Antibody Variants Against Janus-B

The target is sex-regulated protein janus-B (janB) from Drosophila pseudoobscura pseudoobscura.

Target sequence: MKILNCFSLIGQCAKPILRTYTSPAADLLKLPRVDIKEGKLRYLLLSVYIHGETKHARTVVRGWNTDSHDDIYYKNVRAMEKLGLCTKCLGGGKMDNDESARKIKIHGSCKTFGAANHHKTKEILLSSSKYKNFNITVKK

Starting antibody Fv, numbered sequentially along each chain: VH: EVQLVESGGGLVKPGGSLRLSCAASGFTFSDYSMSWVRQTPEKRLEWVAFISFGSSYTYFPDSVQGRFTISRDNAKNSLYLQMNSLRAEDTAVYYCARYEWGELEAFDYWGQGTTVTVSS VL: DIVMTQTPLSLSVTPGQPASISCKSSQSLLDSDGFTYLNWYLQKPGQSPQLLIYEVSNRFSGVPDRFSGSGSGTDFTLKISRVEAEDVGVYYCMQSQHYPWTFGGGTKVEIK

Predicted structure:
Amino acid sequence: MKILNCFSLIGQCAKPILRTYTSPAADLLKLPRVDIKEGKLRYLLLSVYIHGETKHARTVVRGWNTDSHDDIYYKNVRAMEKLGLCTKCLGGGKMDNDESARKIKIHGSCKTFGAANHHKTKEILLSSSKYKNFNITVKK
Amino acid sequence: EVQLVESGGGLVKPGGSLRLSCAASGFTFSDYSMSWVRQTPEKRLEWVAFISFGSSYTYFPDSVQGRFTISRDNAKNSLYLQMNSLRAEDTAVYYCARYEWGELEAFDYWGQGTTVTVSS
Amino acid sequence: DIVMTQTPLSLSVTPGQPASISCKSSQSLLDSDGFTYLNWYLQKPGQSPQLLIYEVSNRFSGVPDRFSGSGSGTDFTLKISRVEAEDVGVYYCMQSQHYPWTFGGGTKVEIK
């Protein structure tokens, strides 16, 4: 995990522009905003950016049925590093995603990263084509 | 005023089938995941089925997997348990239980139970 | 499966005296989020179970403050500071941390 030293990875991960493995800027724009599973899951709210360019950060939601928020974090950090991107965790929580009911419940926190802004998470979910018509509630 | 009322219990022979019902009132049923929990004659409690608030996913312990099916009708505020290939060890009082997700992760309200006896 | 072991199996208590019930899990119930979904239920004679304590130590709505829960990891305790007649019944711990969800074997509390 290379959170605080991410700029050194960018210098080592120079990528051609406008190809199948595009530049970090193009990869950032193509990054899915939401990638969550169905069921009871842990989630993280992540800020992804080109090293040194935090003004163009993209906030994404990532969630899986796993025993640890850390598993979600490290998997995403490694995936982003392969694209020349840096990752900062903005907190986490839990979701109960029942796609048949088109309902998602959000609550909780992550011990390592603290509680995410769940209302921001709700905004991001509602901005996606898959979840835009879901009933999404934030529990205290 | 949360109320859960089970029905459909009875005497059935081994290998038989039975369908239990649970009528819910006093809360917004479609906001809650639900479970069936049984109590054996020895007074042991055993969780036997879970269904999400929209029926998108279900869970079962190995002891009933493949034999029991859980379903719900949110328009009728009703929960169901279809029990097939019943065995003597399925003899129990079956409770309908409301599951409170999040902070609790617990069964906060239970019905009165309905008795299932599997005997030749 | 997580085995939940309760001790004692039964407990005979003089009214007004304290009672203590132990519940041990076969593996830790602490998750990476710092939550421990260990619950306590009471089944009074002729009634269905009712929730007393959730997440180790939080009293459910309407539960008197003479009931308290404590513990961490694998070791949990329910205490009744002054047992009253209406507290008789069977007490069960239950873990909702890992599937399959499992209950302890129960502890019968009687008035002596």

All structures and binding outcomes here come from computation, not from measurement.

What happens when heavy F53W enlarges an aromatic ring in CDR-H2 and heavy E103G removes an acid from CDR-H3? The starting design has no reliable placement on the target, so neither Phe53 nor Glu103 has known partners.

Result: The variant is predicted to bind more weakly, and both edits are dropped. Its placement is also uncertain, so contacts cannot explain the loss.

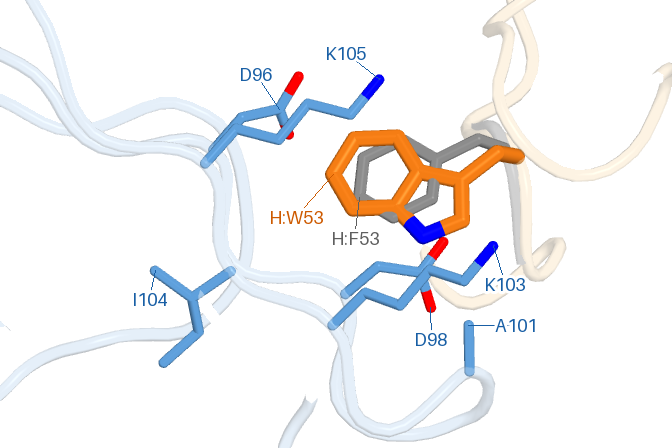
Heavy F53W near target Asp96, Asp98 and Lys103, with the old side chain gray, the new one orange and target residues blue. Dashes in these pictures mark polar contacts in a single prediction; the text goes by what most predictions agree on, which may be fewer bonds.

What about more hydrophobic surface, through heavy G102M in CDR-H3 and light S32L in CDR-L1? Neither heavy Gly102 nor light Ser32 has contacts we can trust.

Result: Weaker binding is predicted, and the start remains the working design. No dependable binding mode appears, and the two effects cannot be separated.

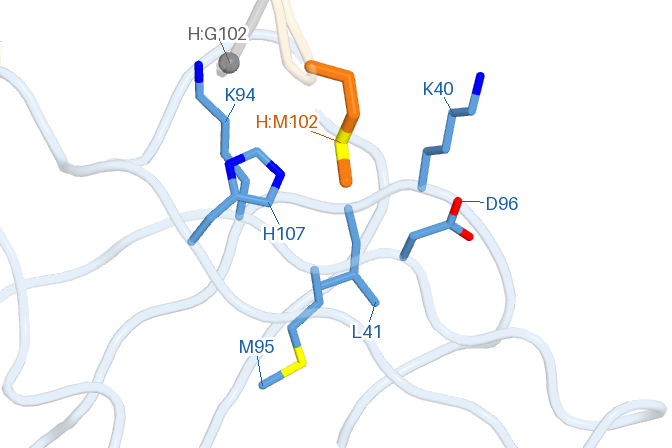
Heavy G102M near target Lys40, Lys94 and His107, with the old binder overlaid on the new pose.

How does heavy F53H fare alone? It exchanges Phe53, whose partners are undefined, for a smaller, polar ring.

Result: This design is also predicted to bind more weakly and is set aside. The complex is too uncertain to suggest why.

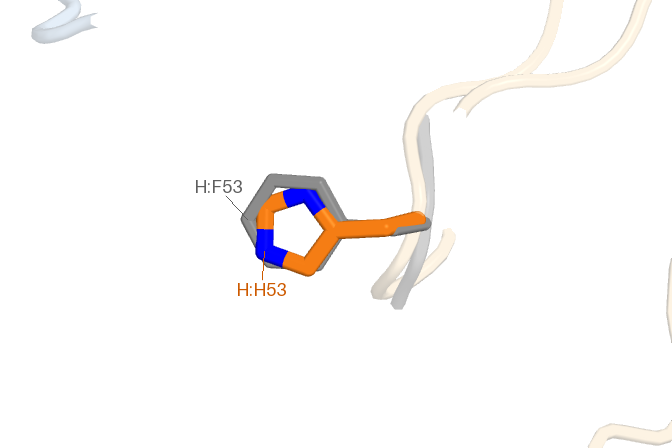
Heavy F53H, with the old binder overlaid on the new pose and no target residue close enough to draw.

What if heavy F53Y adds a hydroxyl to that ring while heavy S55G removes a nearby side chain? Neither Phe53 nor Ser55 has established contacts.

Result: The pair is predicted to bind more tightly, and both edits enter the working design. The antibody now takes a definite position. Heavy Tyr53 hydrogen-bonds to the backbone of target Asp96 and Lys103, and rests against these residues as well as Asp98, Ala101 and Lys105. The backbone of heavy Gly55 hydrogen-bonds to target Asp98. The hydroxyl may anchor the loop while glycine lets it turn, but neither edit can take sole credit.

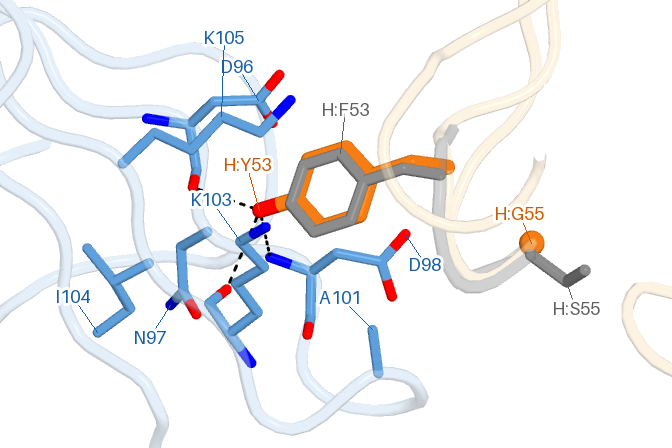
Heavy F53Y and S55G beside target Asp96, Asp98, Ala101, Lys103 and Lys105.

What follows from combining heavy Y53F with heavy E100Q? Tyr53 makes the hydrogen bonds just described, and Glu100 in CDR-H3 forms a salt bridge with target Lys139.

Result: Predicted binding is far weaker, and neither edit stays. The antibody no longer docks reliably. Losing the hydroxyl, the charge or both could be responsible.

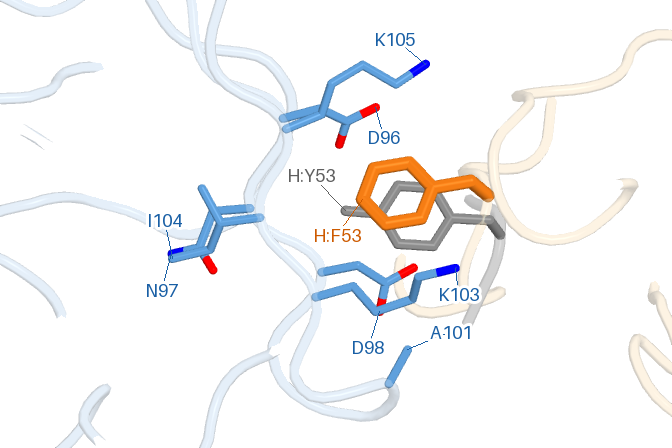
Heavy Y53F among target Asp96, Asp98, Lys103 and Lys105.

Can another polar ring serve here, with heavy Y53H? Tyr53 lies against target Asp98 and Lys105 while bonding to the backbone of Asp96 and Lys103.

Result: The histidine variant is predicted to bind far more weakly, so tyrosine stays. Docking becomes uncertain even with heavy Gly55 present, which shows that position 53 matters in its own right. Histidine probably lacks the reach to make tyrosine's hydrogen bonds.

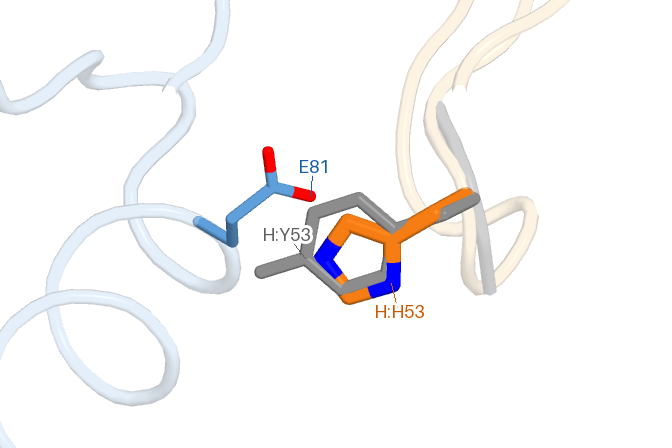
Heavy Y53H and target Glu81, with the old binder overlaid on the new pose.

What does a small amide do in CDR-H3, through heavy G102N? Gly102 only grazes target His107.

Result: Much weaker binding is predicted, and the edit is discarded. With no trustworthy complex to inspect, we can only infer that the loop may need glycine's flexibility or lack of bulk.

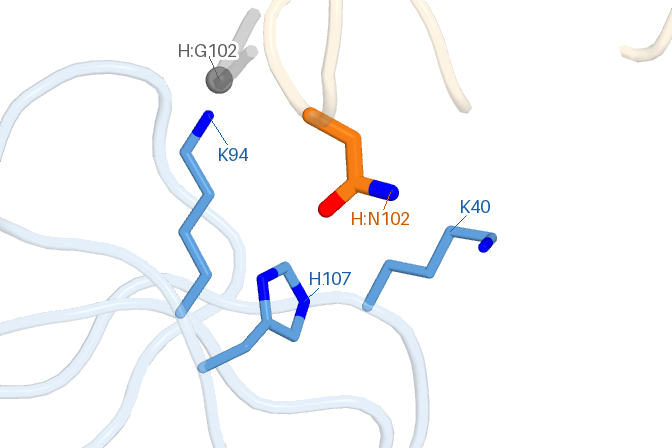
Heavy G102N near target Lys40, Lys94 and His107, with the old binder overlaid on the new pose.

And next door, what if heavy E103Q removes a charge while keeping the shape? Glu103 brushes target His107 and Lys140.

Result: The antibody is predicted to bind far more weakly, so glutamate is retained. The defined binding mode disappears, which such faint contacts do not explain. Longer-range attraction to the target's lysines is one possible role for the acid.

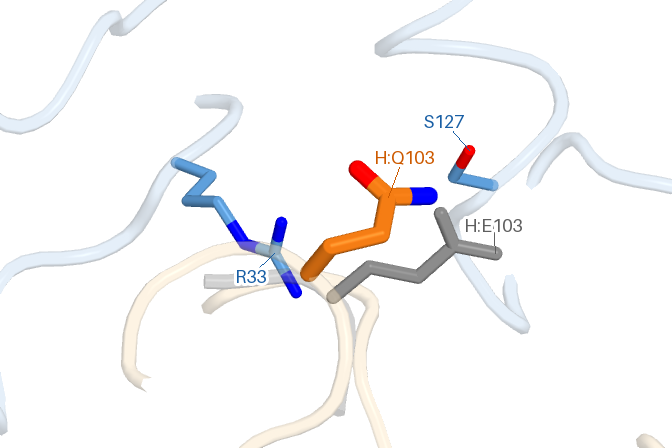
Heavy E103Q with target Arg33 and Ser127, the old binder overlaid on the new pose.

How does the design respond when heavy Y99F removes a hydroxyl from CDR-H3? Tyr99 hydrogen-bonds to target Lys40.

Result: Binding is predicted to weaken sharply, and the working design is unchanged. The variant has no settled position on the target. Since the ring survives the edit, the missing hydrogen bond is the likely cause.

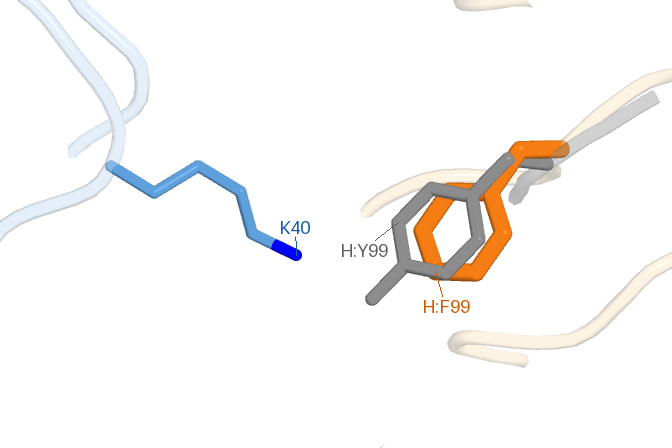
Heavy Y99F beside target Lys40.

What about the opposite exchange in CDR-H2, heavy F50Y? Phe50 makes no consistent contact with the target.

Result: This variant is predicted to bind more tightly and becomes the working design. Heavy Tyr50 just reaches target Lys40 and Asp96. A polar tip may suit those charged neighbors, although the contacts are too light to explain the gain fully.

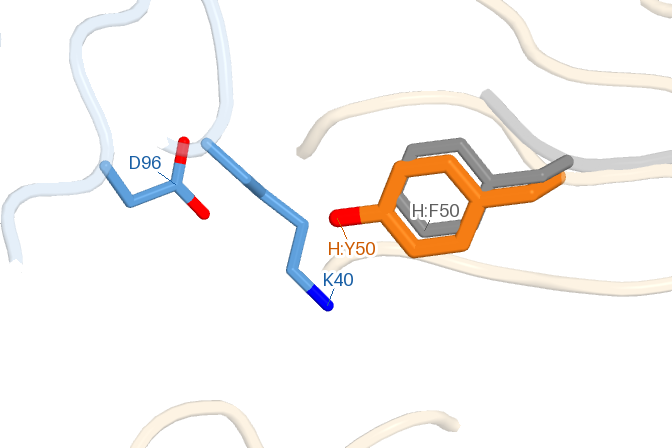
Heavy F50Y near target Lys40 and Asp96.

What happens when light F35K trades a ring in CDR-L1 for a flexible, positively charged side chain? Phe35 rests against target His107 and Gly108.

Result: Far tighter binding is predicted, and the edit is carried forward. Light Lys35 itself has no lasting target contact. Elsewhere, heavy Ser56 gains hydrogen bonds to target Asp98 and Ser100, while light Ser32 loses a backbone hydrogen bond to target His69 and light Asp33 loses a salt bridge to target Arg42. Removing the ring may let the antibody settle in a way that favors CDR-H2, so the benefit seems indirect.

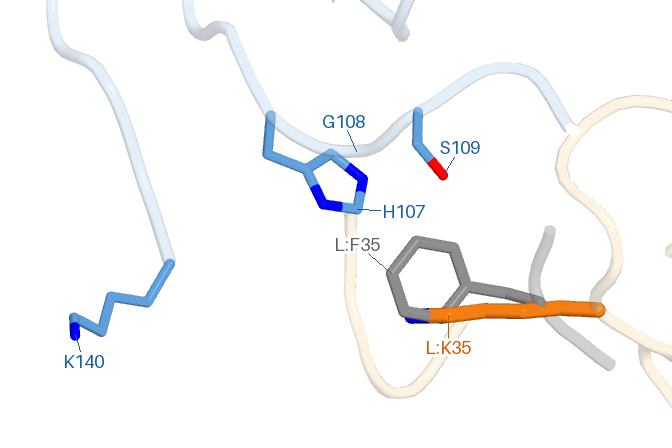
Light F35K near target His107, Gly108, Ser109 and Lys140.

What does another aromatic residue do to CDR-H2, with heavy G54Y? The backbone of Gly54 hydrogen-bonds to target Asp98.

Result: The design is predicted to bind much more weakly, and glycine stays. No reliable placement remains. A bulky ring plausibly crowds or distorts the turn that holds target Asp98.

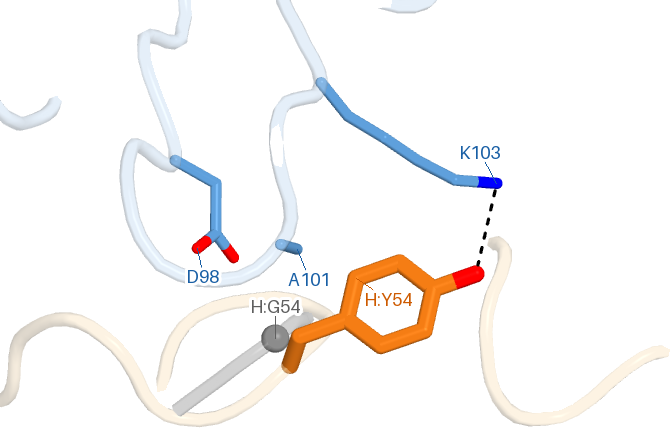
Heavy G54Y beside target Asp98, Ala101 and Lys103.

How does a ring fare in CDR-H3, with heavy G102H? Gly102 still makes only glancing contact with target His107.

Result: Weaker binding is predicted, so the edit is not kept. Heavy His102 lies against target His107 and Lys139, heavy Tyr50 gains packing with target Lys40, and heavy Tyr57 gains contacts with target Glu38 and Lys40. However, heavy Glu100 loses its salt bridge to target Lys139, and heavy Ser56 loses hydrogen bonds to target Asp98 and Ser100. These losses apparently outweigh the gains. Because the smaller asparagine also hurt, loop conformation may matter more here than size alone.

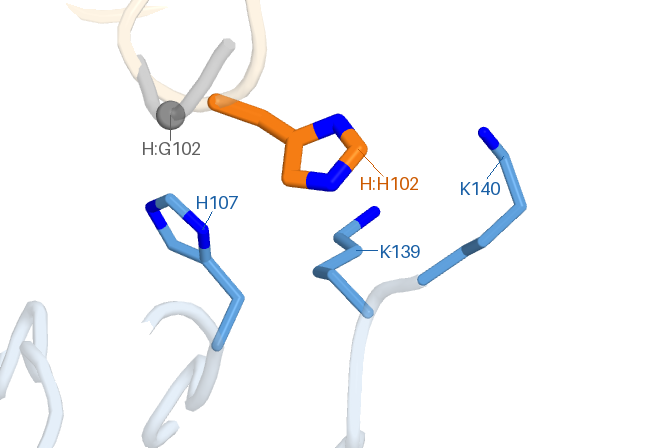
Heavy G102H near target His107, Lys139 and Lys140.

What comes of reversing a charge in CDR-L1 with light D33K? Asp33 sits against target Lys94 and forms a salt bridge with it.

Result: The variant is predicted to bind far more weakly, and aspartate is kept. Its docking is uncertain, probably because attraction to target Lys94 has become repulsion.

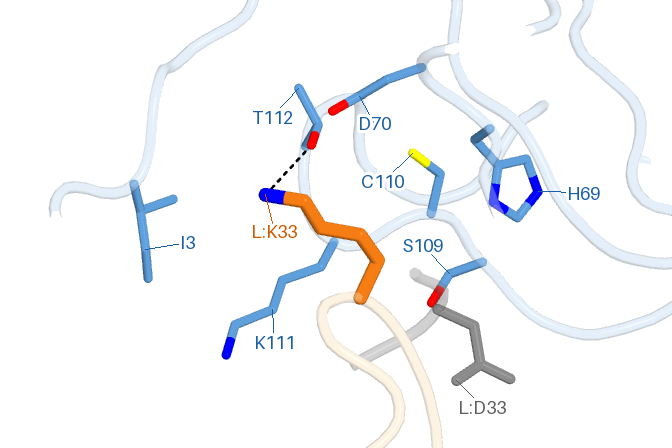
Light D33K with target His69, Asp70, Cys110 and Lys111.

The best design overall carries heavy F50Y, F53Y and S55G with light F35K, and is predicted to bind far more tightly than the start.

Its sequence: VH: EVQLVESGGGLVKPGGSLRLSCAASGFTFSDYSMSWVRQTPEKRLEWVAYISYGGSYTYFPDSVQGRFTISRDNAKNSLYLQMNSLRAEDTAVYYCARYEWGELEAFDYWGQGTTVTVSS VL: DIVMTQTPLSLSVTPGQPASISCKSSQSLLDSDGKTYLNWYLQKPGQSPQLLIYEVSNRFSGVPDRFSGSGSGTDFTLKISRVEAEDVGVYYCMQSQHYPWTFGGGTKVEIK

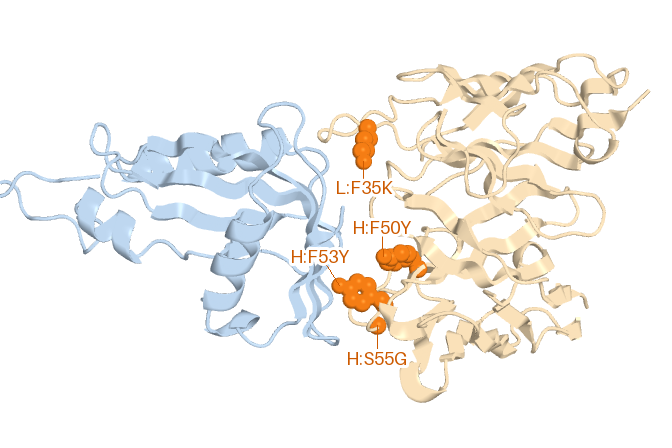
The whole final complex, with the target pale blue, the binder pale orange and side chains that differ from the start as orange spheres.

What, then, does janus-B want from a binder? In CDR-H2, the predictions favor tyrosine at heavy 53, with a ring for packing and a hydroxyl that reaches the target's backbone. Around it, small residues (heavy Ser52, Gly54, Gly55 and Ser56) hydrogen-bond to target Asp98. Aromatic side chains carry much of the remaining interface: heavy Trp101 spreads across the target's strands, heavy Tyr57 bonds to target Asp96, and heavy Tyr99 bonds to target Lys40. Tyrosine is also preferred to phenylalanine at heavy 50.

The predictions also favor acids facing the target's basic residues. Heavy Asp31, Glu100 and Glu105 pair with target Lys103, Lys139 and Lys40, respectively. Light Asp31 and Asp33 both meet target Lys94, with the former also reaching target Arg42. At light 35, lysine is preferred to phenylalanine despite touching less. The changes to avoid, by these predictions, are replacing the glycines at heavy 54 and 102, giving up the tyrosines at heavy 53 and 99, neutralizing heavy Glu103 and reversing the charge of light Asp33.